The nanobody covered a patch of β-strands and neighbouring loops on a PaaI family thioesterase from Actinomycetes, a surface where exposed aliphatic side chains lay among acidic, basic and polar ones.

Target sequence, possibly a single domain: MSGFIDHIGIDGSGEHQTLRTDERHRNASGGVQGGVIATLMDTAMGRAVSEGLDEGRVAMTLQLSISYLNRAEVGDVLTGIGRVRKRSKEITFVDADVVNQDGVEVAHGTATFTSTQPR

Starting nanobody: QVQLVESGGGLVQAGGSLRLSCAASGFTIRKSLAYWYRQAPGKEREWVAAILIKGPRTRYADSVKGRFTISRDNAKNTVYLQMNSLKPEDTAVYYCNVIRVGRNEPAQDYWGQGTQVTVSA

This is the structural model for those sequences.
Amino acid sequence: MSGFIDHIGIDGSGEHQTLRTDERHRNASGGVQGGVIATLMDTAMGRAVSEGLDEGRVAMTLQLSISYLNRAEVGDVLTGIGRVRKRSKEITFVDADVVNQDGVEVAHGTATFTSTQPR
Amino acid sequence: QVQLVESGGGLVQAGGSLRLSCAASGFTIRKSLAYWYRQAPGKEREWVAAILIKGPRTRYADSVKGRFTISRDNAKNTVYLQMNSLKPEDTAVYYCNVIRVGRNEPAQDYWGQGTQVTVSA
Repeated sequence: MSGFIDHIGIDGSGEHQTLRTDERHRNASGGVQGGVIATLMDTAMGRAVSEGLDEGRVAMTLQLSISYLNRAEVGDVLTGIGRVRKRSKEITFVDADVVNQDGVEVAHGTATFTSTQPR
Repeated sequence: QVQLVESGGGLVQAGGSLRLSCAASGFTIRKSLAYWYRQAPGKEREWVAAILIKGPRTRYADSVKGRFTISRDNAKNTVYLQMNSLKPEDTAVYYCNVIRVGRNEPAQDYWGQGTQVTVSA
């Protein structure tokens, strides 16, 4: 769907977005770069928000806060799981988990989203 | 073949307790994340609680924190929701959601049929 999402390698074809991590995602310390995990999380949250929007509206991130809880290793398969906490008229509150193939919680995040019509 | 069955719902007076069960068959919950959701009539489904695979990692919606406890028993292949100090606003159909993760298969989402919880004033 997005050039950046496709470039990173996030697969959105299933029920939840996944990423098979490889050398493109390696940080300086040898683990998975935190920005990659943030991208997966934001995308998972956006998908959760979008599933409840009227046709023609798009979700936009206003604020994202992430706690990195456990190290992800290159070669891990990461899954982003977004959940709407509350929808108000203008703001949607969302949280998400990123977990690895063994169900270890790599990160947890909270966010606020708004919606708009495409320009 | 694969099935989640919720049970334990019913009618209870405010201040009371119920324990919901979500029994899985056709797959093991050992490698699964588990969630409880609820949906009141005329409202959107809302998340209630989550339990992750490893460690005692649970999270709760603010509206139930301190009153509800999610747990799992891998030997019984079952997820539980203990609901204490129930309030009329807890009235809803409660759904179990289990997500399997893995290295070589896509994440798979399973839902139960729901169990009704009714809390009278």

Numbering runs sequentially along each chain and follows no antibody scheme. All structures were modelled, and each effect came from comparing predicted interfaces, with nothing measured. Every replacement was in the binder and was judged against the baseline, the best design up to that point.

The L33V, N97F and D109Y variant showed far poorer predicted binding. The binder's L33 had rested on target V99, and its D109 had hydrogen-bonded to target H16 despite sitting near the like-charged E15. Binder N97 had no steady contact. The variant could not be placed reliably, so the cause stayed unclear.

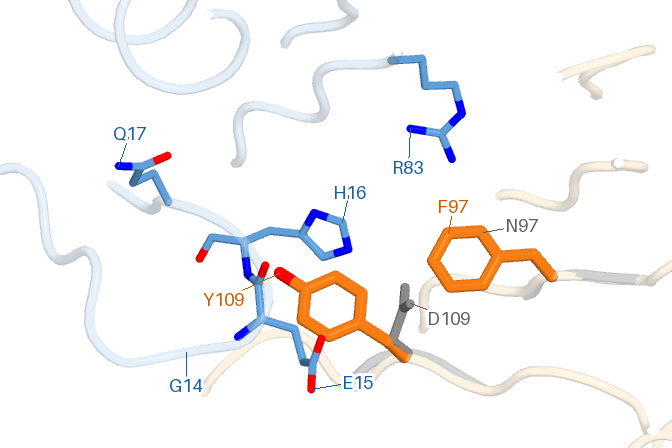
D109Y and N97F, laid onto the earlier pose near target E15, H16 and R83, with old side chains gray, new ones orange and target residues blue. Dashes in these pictures mark polar contacts in a single prediction; the text goes by what most predictions agree on, which may be fewer bonds.

Next came G102I with R103Y, and predicted binding worsened sharply. In CDR3, G102 had only grazed the target, whereas R103 had hydrogen-bonded to target R20 and G75 and leaned on Q101. No dependable pose emerged. Lost hydrogen bonding or crowding at position 102 could each have been responsible.

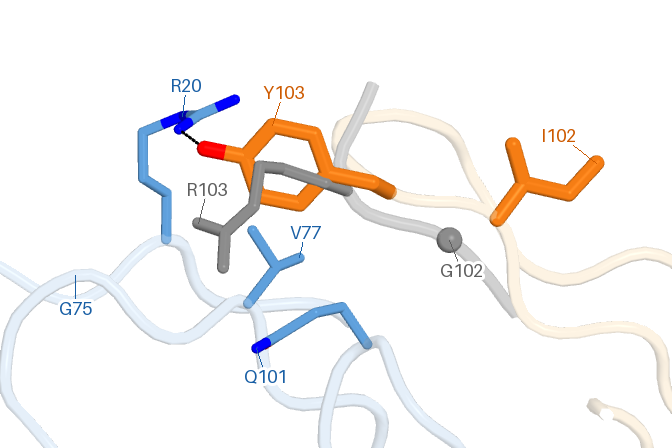
R103Y and G102I beside target R20, G75, V77 and Q101.

The K54G and R57L changes in CDR2 helped predicted binding, and this design became the baseline. K54 gave up its packing on target V104, and R57 its salt bridge to target E105, with little direct contact from either successor. However, binder I53 now reached V104 and formed a backbone hydrogen bond with E105, while L33 reached target G103. Glycine may have let the loop settle closer, outweighing those losses and the framework contacts lost with target R83 and R87.

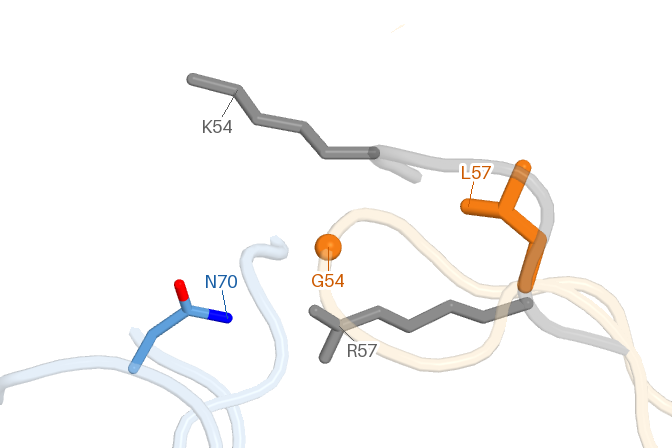
K54G and R57L near target N70, with the old binder laid onto the new pose.

For modelled binding, V101L with G102Q was very harmful. The binder's V101 had packed against target Q101, and G102 had barely brushed it. Both replacements added bulk to CDR3, which perhaps had little room here, but the pose was too uncertain to confirm that.

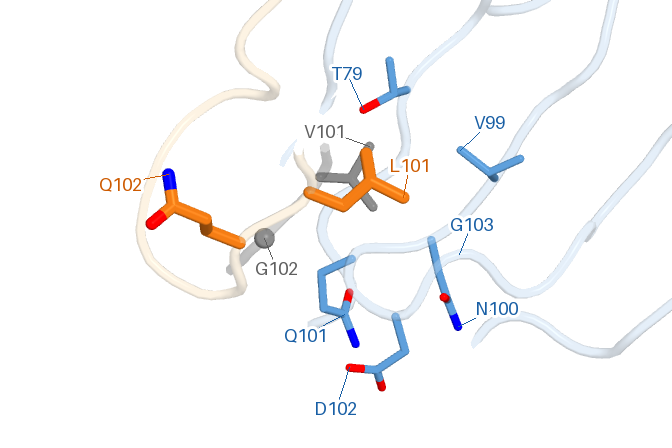
V101L and G102Q beside target T79, V99 and Q101.

P56R with R103T gave a large loss of predicted affinity. The binder's P56 had lain against target L69, whereas arginine found no lasting partner. T103 retained the backbone hydrogen bond to target R20 and the Q101 contact but lost the bond to G75, presumably for lack of reach. Binder I53 also lost its backbone bond to E105.

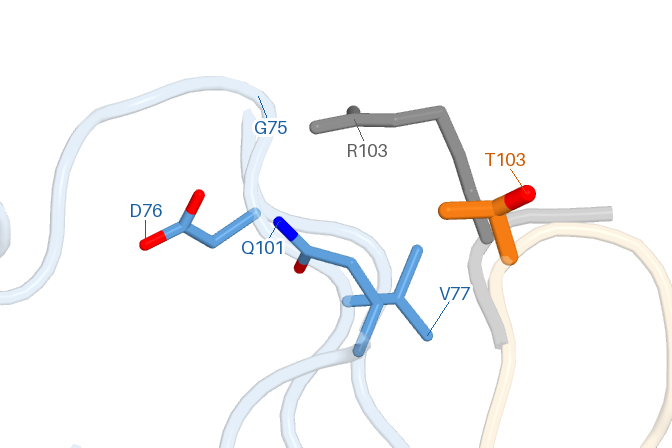
R103T beside target G75, D76, V77 and Q101.

G102S with A107P was expected to make binding stronger, and both were carried forward. Serine touched the target as lightly as glycine had. Where A107 had met only target H16, proline also covered T18 and T79. Its ring plausibly added nonpolar surface and stiffened CDR3, although the two replacements were not separated.

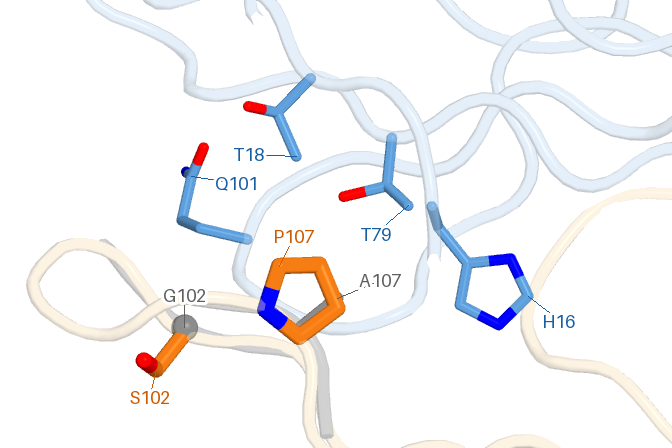
A107P and G102S beside target H16, T18, T79 and Q101.

The K31R, V101S and N104E variant showed much weaker binding in the model. Binder K31 and N104 had been marginal contacts, but V101 had packed on target T79 and Q101. Swapping that nonpolar side chain for a small hydroxyl was a reasonable suspect, though no trustworthy pose was available to check.

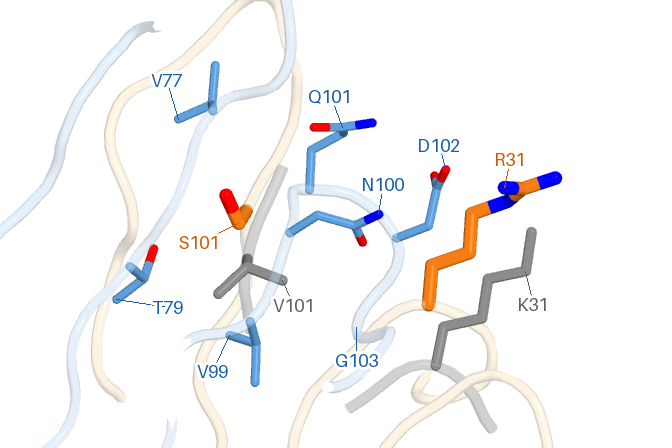
V101S and K31R near target T79, Q101 and D102.

With I53R and D109H, predicted binding worsened. R53 hydrogen-bonded to the backbone of target D102 but lost isoleucine's V104 packing and backbone bond to E105. H109 removed a like-charge pairing and hydrogen-bonded to target E15 and H16. That looked chemically sensible, so the disturbed CDR2 seemed the likelier cost.

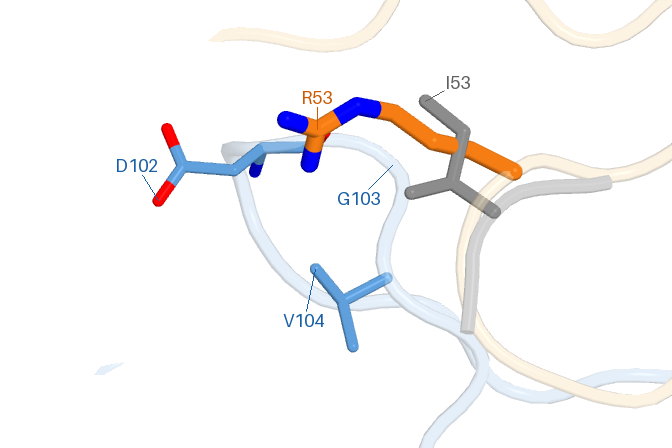
I53R beside target D102, G103 and V104.

The Y35D and R103V changes hurt predicted binding badly. In CDR1, D35 traded tyrosine's packing on target R83 for a salt bridge to it. V103, like threonine earlier, kept the R20 and Q101 contacts but had no side-chain donor for target G75. The new charge pair evidently did not cover the combined losses.

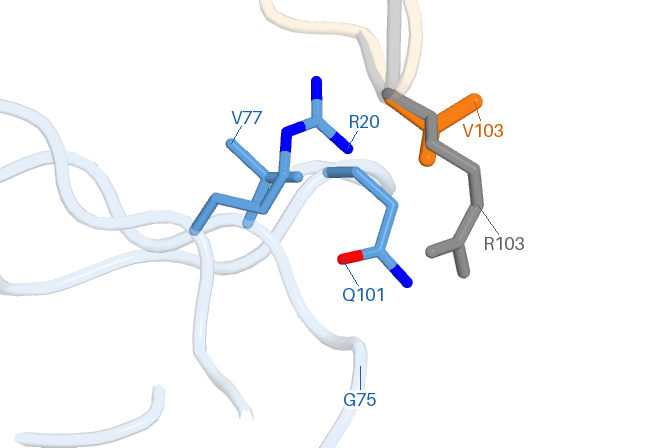
R103V beside target R20, G75, V77 and Q101.

I53F, I99L and V101G together were highly detrimental to modelled binding. They altered branched side chains that had fitted against the target: I53 on G103 and V104, I99 on H16 and I81, and V101 on T79 and Q101. With no settled pose, the damage could not be apportioned.

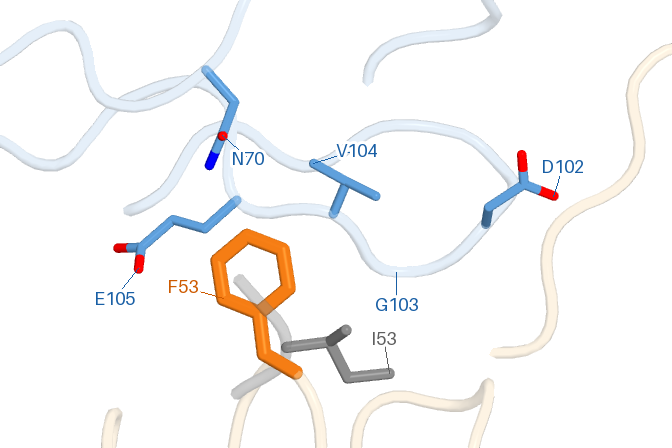
I53F beside target N70, G103, V104 and E105.

L52P with P107A produced a steep drop in predicted affinity. P52 still contacted target E105, as leucine had, but neighbouring I53 slipped off V104, suggesting a distorted CDR2. A107 lost proline's packing on target H16 and T18 and only skimmed T79.

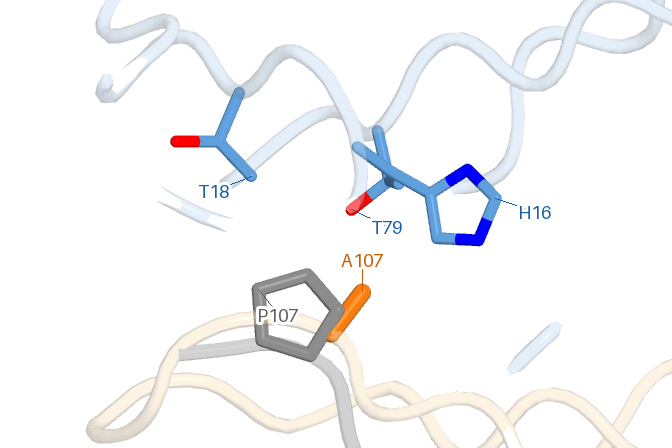
P107A beside target H16, T18 and T79.

There was reason to expect much weaker binding from Y35R, G55Y and S102G. Binder G55 and S102 had hardly touched the target, while Y35 had lain against target R83. An arginine there might have been repelled, and tyrosine might have crowded CDR2, but the model found no convincing placement.

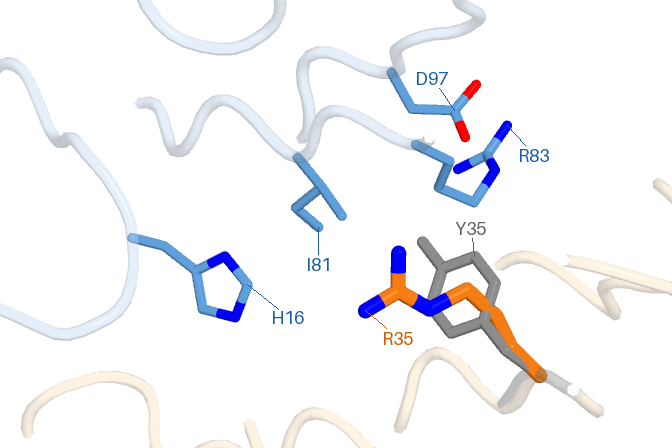
Y35R, laid onto the earlier pose near target I81, R83 and D97.

The L33A and G54V variant showed far poorer predicted binding. Alanine appeared too short to keep leucine's contacts with target V99 and G103. V54 gained packing on target V104, but binder I53 lost both that contact and its backbone bond to E105, and P56 left target L69.

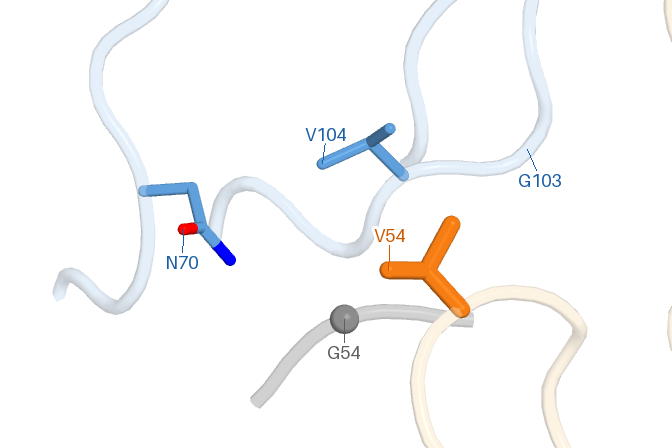
G54V beside target N70, G103 and V104.

After I53S, R59Y and I99T, computed binding declined. S53 hydrogen-bonded to target G103 but let go of V104 and E105. Y59 stayed on target H108, yet offered only a hydrogen bond to E105 in place of salt bridges to D97 and E105. The more polar T99 lost target I81 and scarcely met H16. The new hydrogen bonds seemed a poor exchange for charge pairing and nonpolar packing.

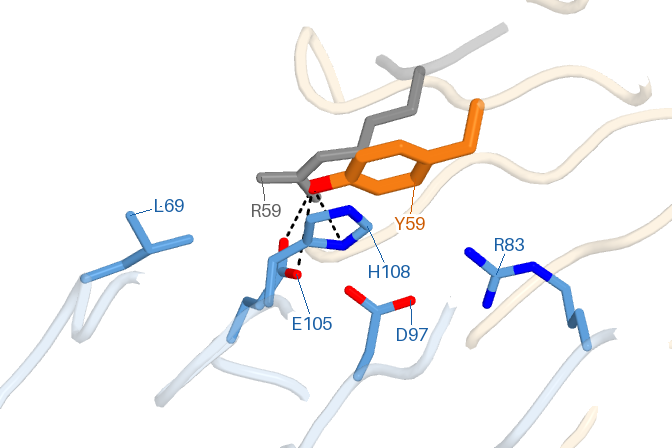
R59Y beside target D97, E105 and H108.

The G54Q and P56A changes hurt modelled binding. Q54 made only glancing contact, and A56 lost proline's hold on target L69. As with valine at position 54, binder I53 lost its V104 and E105 contacts, supporting the idea that this loop preferred glycine.

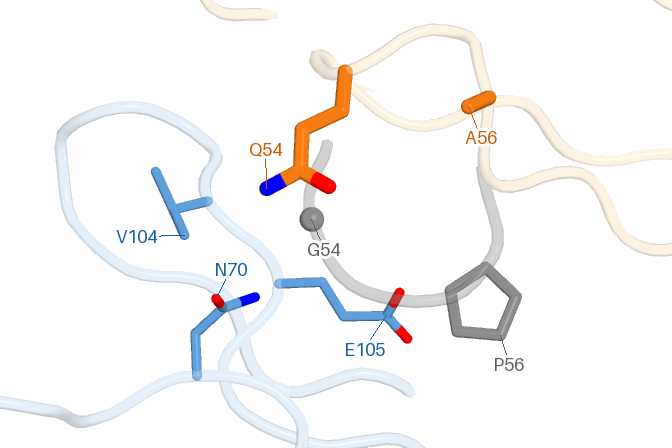
G54Q and P56A near target N70, V104 and E105, with the old binder laid onto the new pose.

For predicted binding, I99Q with R103Q was severely harmful. Glutamine replaced both the nonpolar side chain on target H16 and I81 and the long arginine reaching target G75. Either might have loosened CDR3, but the complex could not be modelled with confidence.

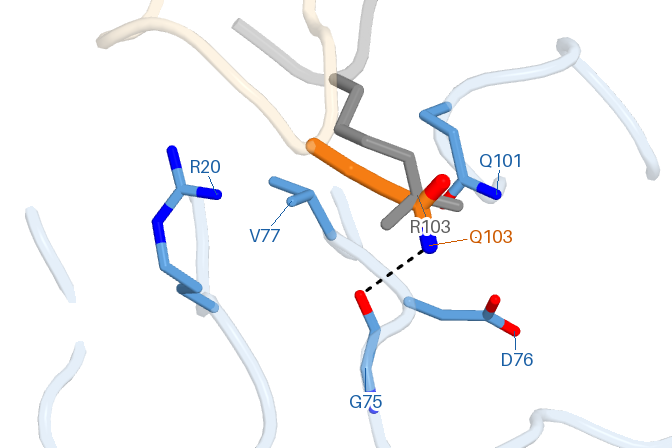
R103Q beside target R20, G75 and Q101.

L33F, S102G and P107A led to a large predicted affinity loss. F33 added target I81 to leucine's contacts, and G102 remained peripheral, but A107 again surrendered target H16 and T18. Binder I53 and P56 lost contacts too, possibly because the larger ring at position 33 displaced CDR2.

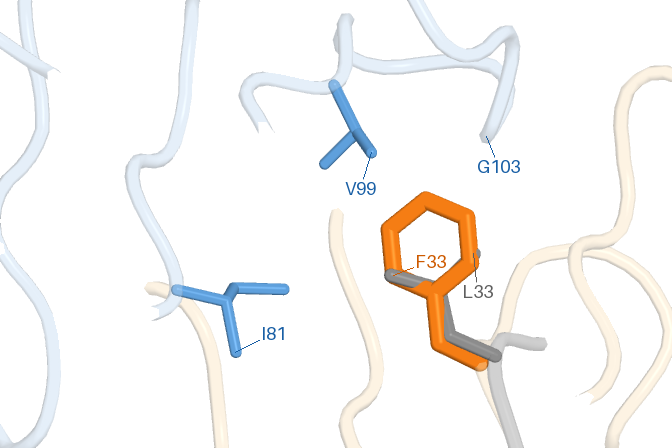
L33F beside target I81, V99 and G103.

L33V, L52F and G55T were expected to strengthen binding, and all were kept. V33 held target V99 while releasing G103. F52 extended leucine's E105 contact across target D97 and V99. Where glycine had only brushed target N70, T55 packed on V104 and hydrogen-bonded to the E105 backbone. Binder Y35 shifted from target R83 to I81 and D97. The smaller valine may have made room for phenylalanine, and its presence here showed that L33V was tolerable in at least one setting.

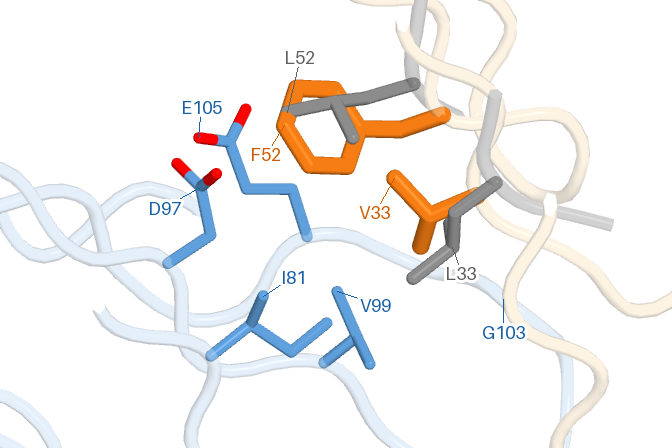
L52F and L33V beside target I81, D97, V99 and E105.

That variant was the best overall, with a confidently modelled interface and far better predicted binding than the start. It carried L33V, L52F, K54G, G55T, R57L, G102S and A107P.

Final nanobody: QVQLVESGGGLVQAGGSLRLSCAASGFTIRKSVAYWYRQAPGKEREWVAAIFIGTPLTRYADSVKGRFTISRDNAKNTVYLQMNSLKPEDTAVYYCNVIRVSRNEPPQDYWGQGTQVTVSA

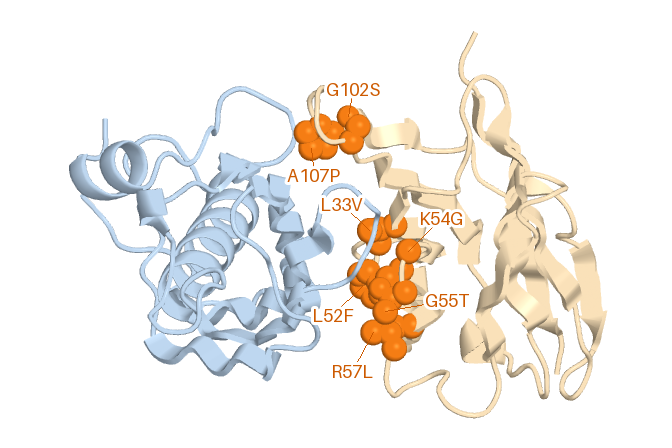
The final complex, with the target pale blue, the binder pale orange and side chains that differ from the start as orange spheres.

The predictions favored close packing on the target's strands, supported by hydrogen bonds to its backbone, although every preference was inferred from combined replacements. Target V99 suited a medium aliphatic residue at binder position 33 with an aromatic one at 52. Around the target's G103 to E105 loop, the preferred binder residues were I53, G54 bonding through its backbone to G103, and T55 reaching V104 and E105. Binder R59 paired with target E105 and K31 with D102. Y35 served target I81 and D97, while framework Y37 and W47 covered R83.

In CDR3, the models favored branched nonpolar I99 and V101 against target H16, I81 and Q101, a small residue at 102, and proline at 107 over target H16, T18 and T79. They also favored the long R103 reaching target G75, despite its proximity to R20. Binder D109 kept its bond to target H16, though the nearby E15 left its ideal chemistry open.

The predictions argued for avoiding a charge at binder position 35, a side chain at 54, bulk at 102, polar residues at 53, 99 or 101, and loss of R103 or P107. A new salt bridge or hydrogen bond did not appear to repay the loss of that fit.